User: The target is tRNA-uridine aminocarboxypropyltransferase from Aeromonadales.

Target sequence: MSRVTCPRCRLPERTCLCAQVQPQTCPLPVVVLQHPQEAKHAKSTVPLLQLALPDVTRVVAEAMAPLSPPAQGRWWLLYPDDKAVDIDTTAPAGLDISGLVVLDGTWRKTRRLRHLNPWLNELPALSFSRAPAGRYAMRKGPGGQALSTLESLAHVLHRLSPVFDPAPLHHLLACRVAQFHPHGYA

Starting minibinder: EHEFFNFYSQWFALRGLRQAAADDPELVALATRRIDRFMDESDDPERFYRLIDYFWAELERRRRAR

Every structure and binding verdict here comes from prediction, not measurement.

The binder's loop residue Asp43 hydrogen-bonds to target Thr106 and forms salt bridges with Arg108 and Lys109. If we make D43G, do we lose affinity?

Advisor: Yes, predicted affinity falls sharply. Gly43 cannot be placed reliably, but removing the carboxylate probably costs an anchor on this basic patch.

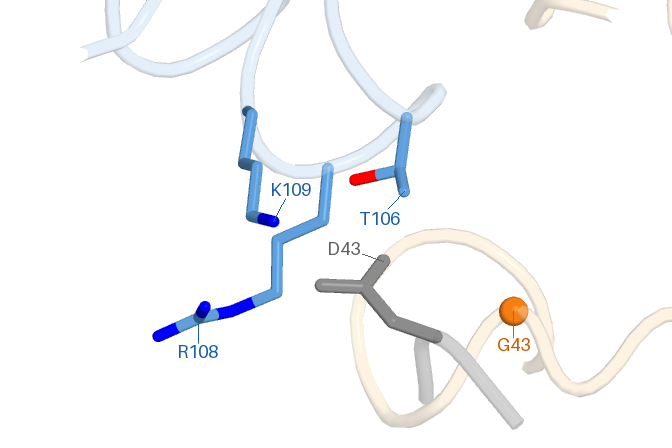
D43G beside target Thr106, Arg108 and Lys109, with the old side chain gray, the new residue orange and the target's residues blue. Throughout, dashed lines are the polar contacts of just the one model drawn; the text follows the consensus of the predictions, so the two can differ.

User: Binder Asp40, in helix 2, forms a salt bridge with target Arg111. Does D40N show enhanced affinity over the starting design?

Advisor: Yes, enhanced in the prediction, making this mutant the incumbent. Asn40 hydrogen-bonds to target Arg111 and Trp107, and the added link to the tryptophan may explain the gain.

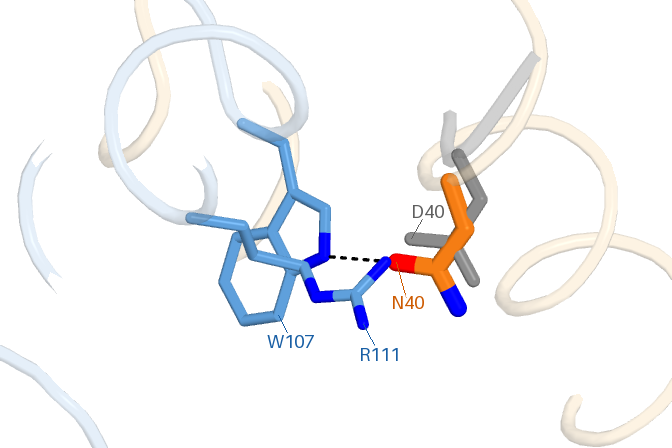
D40N with target Trp107 and Arg111.

User: Binder Ser9 contacts target Ala146 and bonds to Leu147's backbone, Ala13 grazes target Gly143, and Trp56 rests on target Pro142. How do S9Y, A13T and W56K look for binding?

Advisor: Poor; predicted binding deteriorates greatly. Tyr9 loses the backbone bond, Thr13 makes only glancing contact, and Lys56 stays against the proline. The lost bond or lost aromatic ring could be responsible.

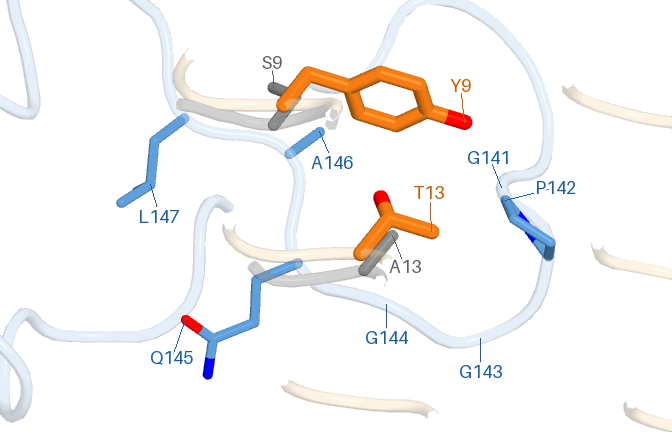
S9Y and A13T along target residues Gly141 to Leu147.

User: Binder Glu3 touches target Lys43 and Thr45, while Gly16 has no steady partner. Is E3R with G16I affinity-enhancing, affinity-reducing or neutral?

Advisor: Neutral, as modelled. Ile16 reaches target Pro142, while Arg3 lies near target Arg139, so repulsion may offset the added packing.

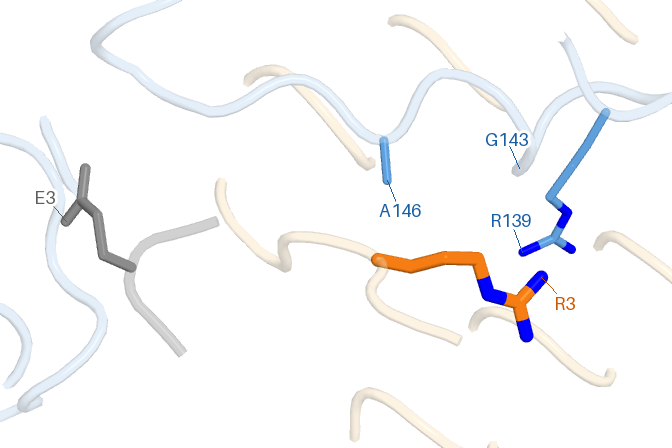
E3R near target Arg139, Gly143 and Ala146, with the old binder overlaid on the new pose.

User: If we make G16Q alone at that unpartnered helix 1 position, do we lose affinity?

Advisor: Yes, computed affinity falls. Gln16 bonds to target Gly143's backbone, while binder Phe5 leaves target Thr106. These contacts do not clearly explain the decline.

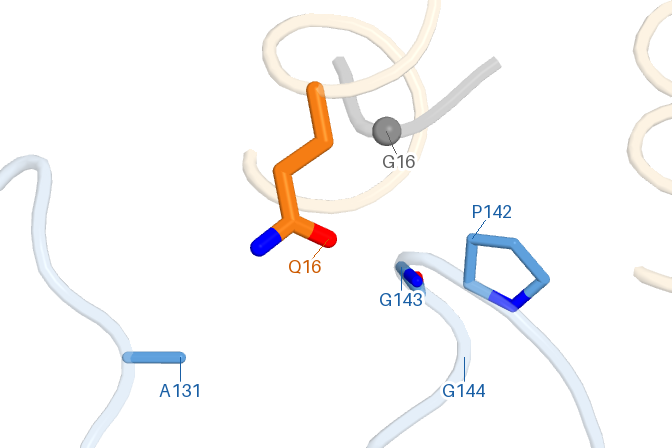
G16Q with target Pro142, Gly143 and Gly144.

User: Binder Phe7 sits among target Tyr79, Pro80, Leu103, Trp107 and Thr110, and Glu3 still meets target Lys43 and Thr45. Does E3L with F7S enhance affinity over the incumbent?

Advisor: Yes, predicted affinity is enhanced, and both substitutions carry forward. Leu3 lies against target Lys43, Val177 and Tyr185. Ser7 keeps a backbone hydrogen bond to target Gly105 and contact with Trp107, while binder Tyr8 gains target Tyr79. Leucine's hydrophobic contacts or extra room for Tyr8 could be helping.

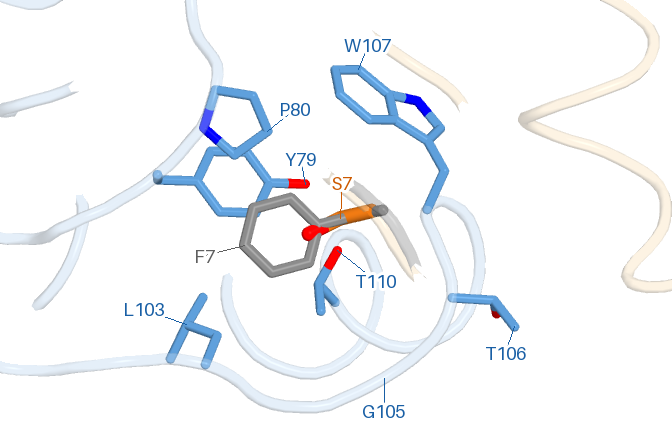
F7S amid target Tyr79, Pro80, Gly105 and Trp107.

User: Binder Phe12 contacts target Phe128 and Gln145, and Ile52 in helix 3 brushes target Arg139. How do F12I and I52W look?

Advisor: Poor; modelled binding deteriorates steeply. Ile12 shifts to target Gly143 and Leu147, and Trp52 meets target Arg139 and Gly143. Losing the ring at position 12 is a plausible cause, though tryptophan's bulk may contribute.

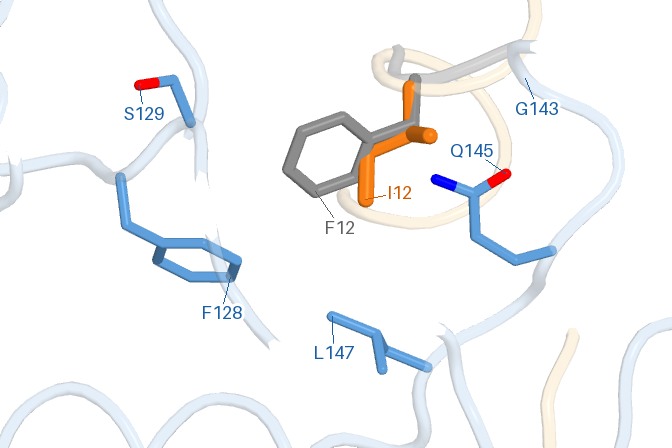
F12I with target Phe128, Gly143, Gln145 and Leu147.

User: Binder Ser7 bonds to target Gly105; Tyr8 contacts target Leu78, Tyr79, Pro80 and Phe128; Trp11 touches target Pro80, Asp81 and Trp107. Classify the S7P, Y8R, W11Y mutant.

Advisor: Strongly affinity-reducing, by prediction. Pro7, lacking an amide hydrogen, loses the backbone bond, and Arg8 retains only target Phe128. Either loss could outweigh Tyr11's new hydrogen bonding to target Asp82.

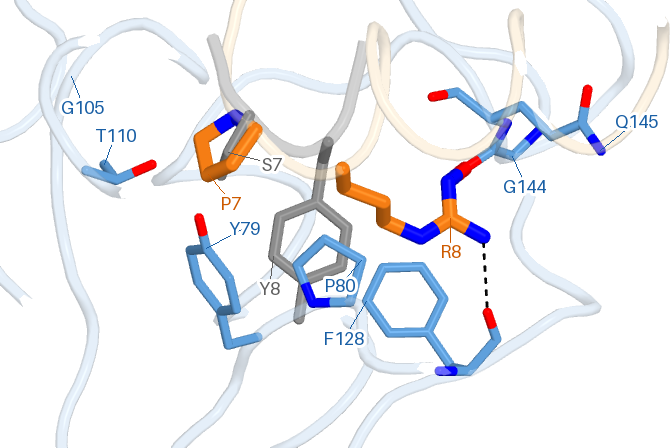
Y8R and S7P with target Tyr79, Pro80, Gly105 and Phe128.

User: Binder Phe12 meets target Phe128 and Gln145, while Met39 leans on target Trp107 and binder Asp36 skims it. If we make F12L, D36K and M39W, do we lose affinity?

Advisor: Yes, expected affinity falls a long way. Leu12 touches only target Leu147, Lys36 grazes target Arg111, and Trp39 keeps its partner. Binder Tyr8 and Gln10 lose hydrogen bonds to the target backbone, suggesting that the combination unsettles helix 1.

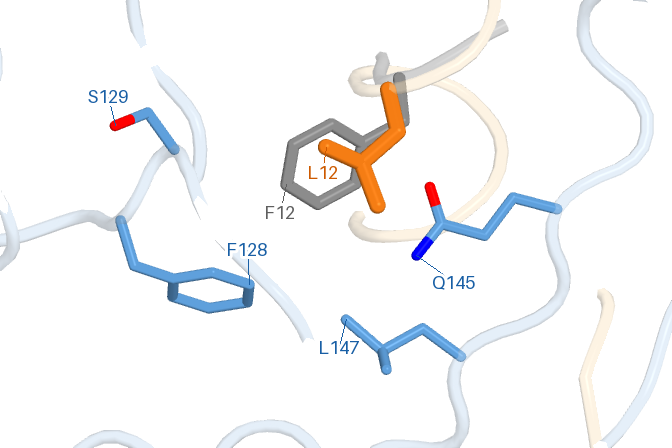
F12L with target Phe128, Gln145 and Leu147.

User: Binder Glu1 touches target Met138, Tyr8 bonds to target Tyr79's backbone, and Gly16 now brushes target Gly143. Do E1Q, Y8F and G16R enhance affinity?

Advisor: No, predicted affinity is comparable. Gln1 grazes target Lys43, and Arg16 bonds to target Gln145's backbone. Phe8 loses the hydrogen bond but keeps the packing, so the ring probably matters more than the hydroxyl.

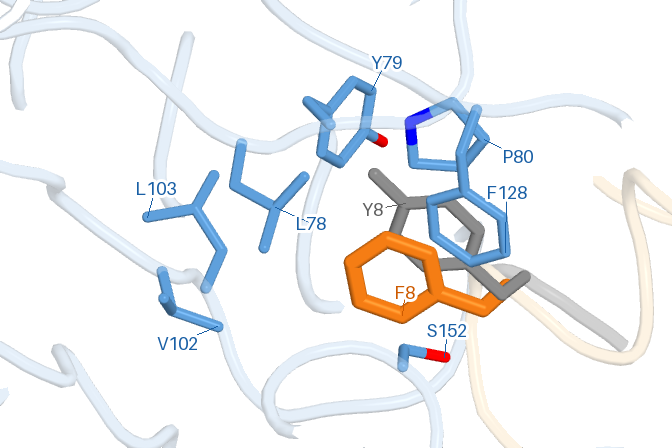
Y8F among target Leu78, Tyr79, Pro80, Phe128 and Ser152.

User: Binder Asn40 bonds to target Trp107 and Arg111, Trp56 covers target Pro142, and Ala65 has no stable contact. How do N40D, W56Y and A65R look?

Advisor: Unremarkable, with computed binding about unchanged. Tyr56 still covers the proline, and Arg65 stays free. Asp40 regains its salt bridge and this time also bonds to target Trp107, which may be why the reversal is tolerated.

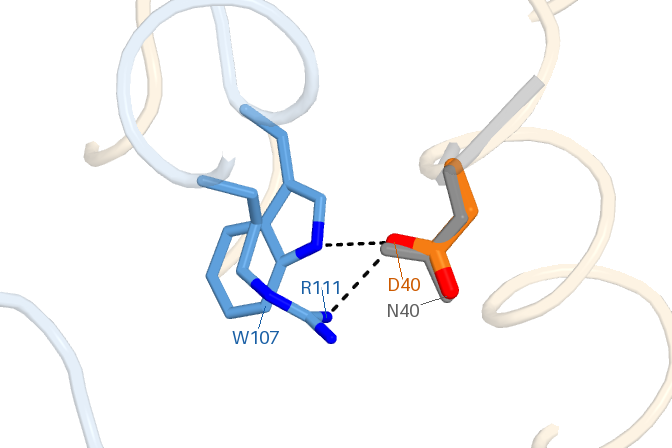
N40D with target Trp107 and Arg111.

User: The binder's loop residue Phe4 contacts target Thr45, Tyr136, Leu147, Ser148 and Leu173, while Arg15 skims target Ser129. Classify F4L with R15K.

Advisor: Neutral in the prediction. Leu4 keeps target Tyr136 and Ser148 and adds Ala137, Met138 and Ala146, while Lys15 remains peripheral. Another hydrophobic side chain apparently serves at position 4.

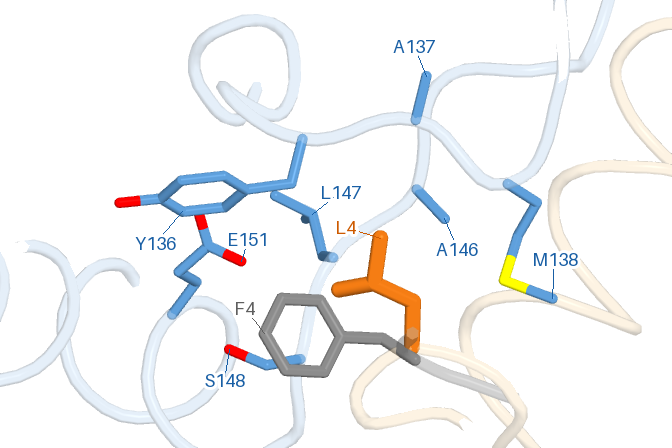
F4L with target Tyr136, Ala137, Met138, Ala146 and Ser148.

User: Binder Trp11 contacts target Pro80, Asp81 and Trp107; Phe12 meets target Phe128 and Gln145; Arg15 brushes target Ser129. If we make W11M, F12Y and R15N, do we lose affinity?

Advisor: No, modelled affinity is kept. Met11 retains target Pro80 and Trp107, Asn15 disengages, and Tyr12 hydrogen-bonds to target Gln145. Like isoleucine and leucine here, tyrosine loses target Phe128, so its ring or new bond may compensate.

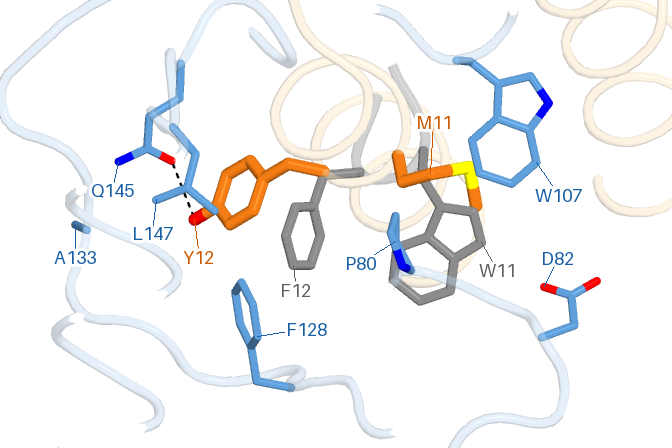
W11M and F12Y with target Pro80, Trp107, Phe128 and Gln145.

User: Binder Ser7 engages target Gly105 and Trp107, Gln19 has no steady partner, and Asp36 only grazes that tryptophan. Do S7A, Q19E and D36M enhance affinity over the incumbent?

Advisor: Yes, predicted affinity is enhanced, and this mutant becomes the incumbent. Ala7 keeps serine's contacts, Glu19 stays free, and Met36 settles against target Trp107. That hydrophobic contact or alanine's preference for helices may help, but neither is tested alone.

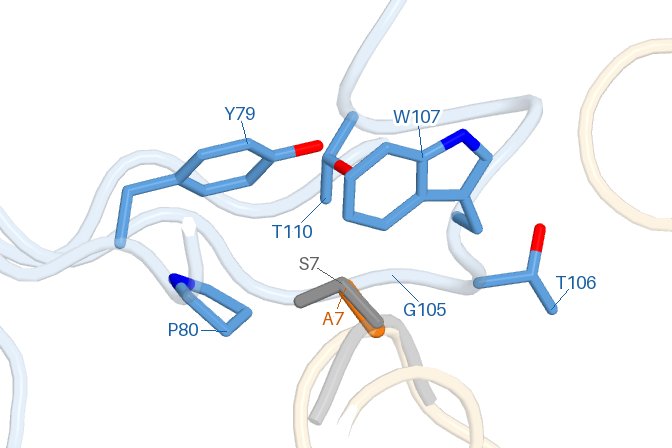
S7A with target Pro80, Gly105 and Trp107.

User: Binder Glu1 now pairs with target Lys43, Trp11 spans target Pro80 to Asp82 plus Trp107, and Trp56 covers target Pro142. How do E1Q, W11F and W56Y look?

Advisor: Unremarkable; expected binding is about the same. Gln1 gives up the salt bridge, while Phe11 and Tyr56 preserve the old contacts, suggesting that smaller rings suffice.

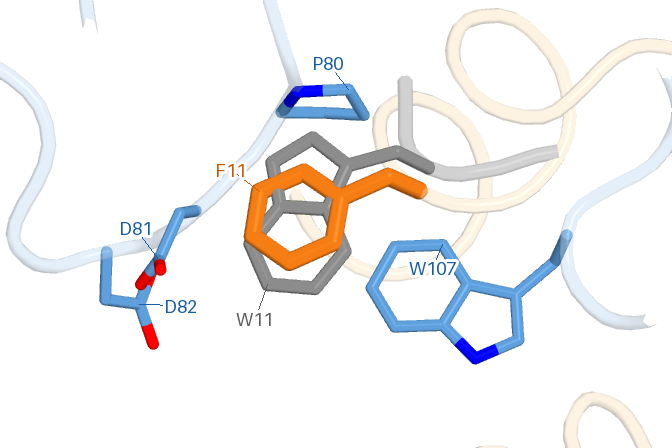
W11F with target Pro80, Asp81, Asp82 and Trp107.

User: Binder Glu1 pairs with target Lys43, while binder Asn6 and Ala7 bond to the backbones of target Leu147 and Gly105, respectively. Classify the E1D, N6Q, A7R mutant.

Advisor: Neutral, as computed. Asp1 keeps the salt bridge and adds bonds to target His181 and Tyr185, and Gln6 switches to target Thr149. Arg7 retains its backbone bond and adds bonds to target Tyr79, Pro80 and Thr110. The cost of stripping water from these polar groups may cancel the gains.

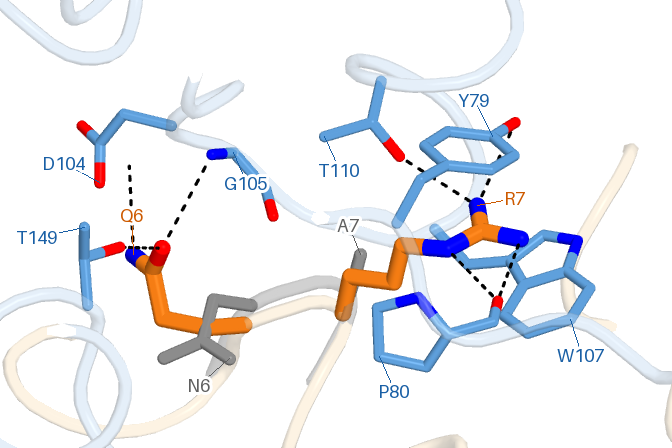
A7R and N6Q with target Tyr79, Pro80, Gly105, Thr110 and Thr149.

User: Binder His2 touches target His41, Asn6 bonds to target Leu147, and Met36 rests on target Trp107. If we make H2L, N6T and M36Y, do we lose affinity?

Advisor: No, predicted affinity is kept. Leu2 moves to target Met138, while Thr6 and Tyr36 preserve the backbone bond and tryptophan contact, probably filling the same roles.

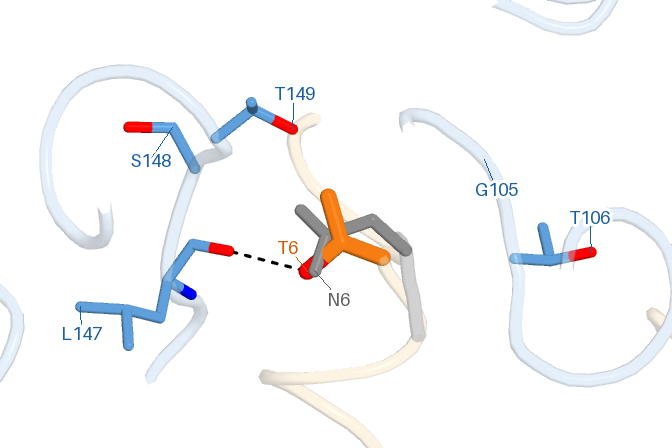
N6T with target Leu147, Ser148 and Thr149.

User: Which design ranks best overall?

Advisor: The incumbent carrying E3L, F7A, Q19E, D36M and D40N, which has a confidently modelled interface and is predicted to bind far better than the start.

Its sequence: EHLFFNAYSQWFALRGLREAAADDPELVALATRRIMRFMNESDDPERFYRLIDYFWAELERRRRAR

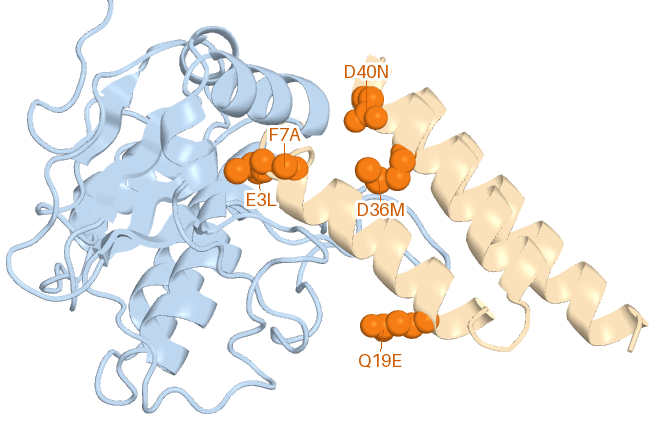
The final complex, with the target pale blue, the binder pale orange and side chains that differ from the start as orange spheres.

User: What does this target want from a binder?

Advisor: The predictions favor an interface built on the binder's opening loop and helix 1, although most substitutions come in groups, leaving individual preferences tentative. Hydrophobic side chains suit positions 3 and 4. Position 7 does best with a small residue that keeps the backbone bond to target Gly105, though arginine is tolerated. Phenylalanine or tyrosine suits 8 and 12, and an aromatic or methionine suits 11, against target Pro80 and Trp107.

Further along, they favor methionine or tyrosine at 36 and a hydrogen-bonding residue at 40, both engaging target Trp107, aspartate at 43 beside target Arg108, and an aromatic at 56 over target Pro142.

The clearest things to avoid are glycine at 43 and, less severely, glutamine at 16. Proline at 7, arginine at 8, tyrosine at 9, leucine or isoleucine at 12 and lysine at 56 are also suspect, each appearing in a combination with much weaker predicted binding.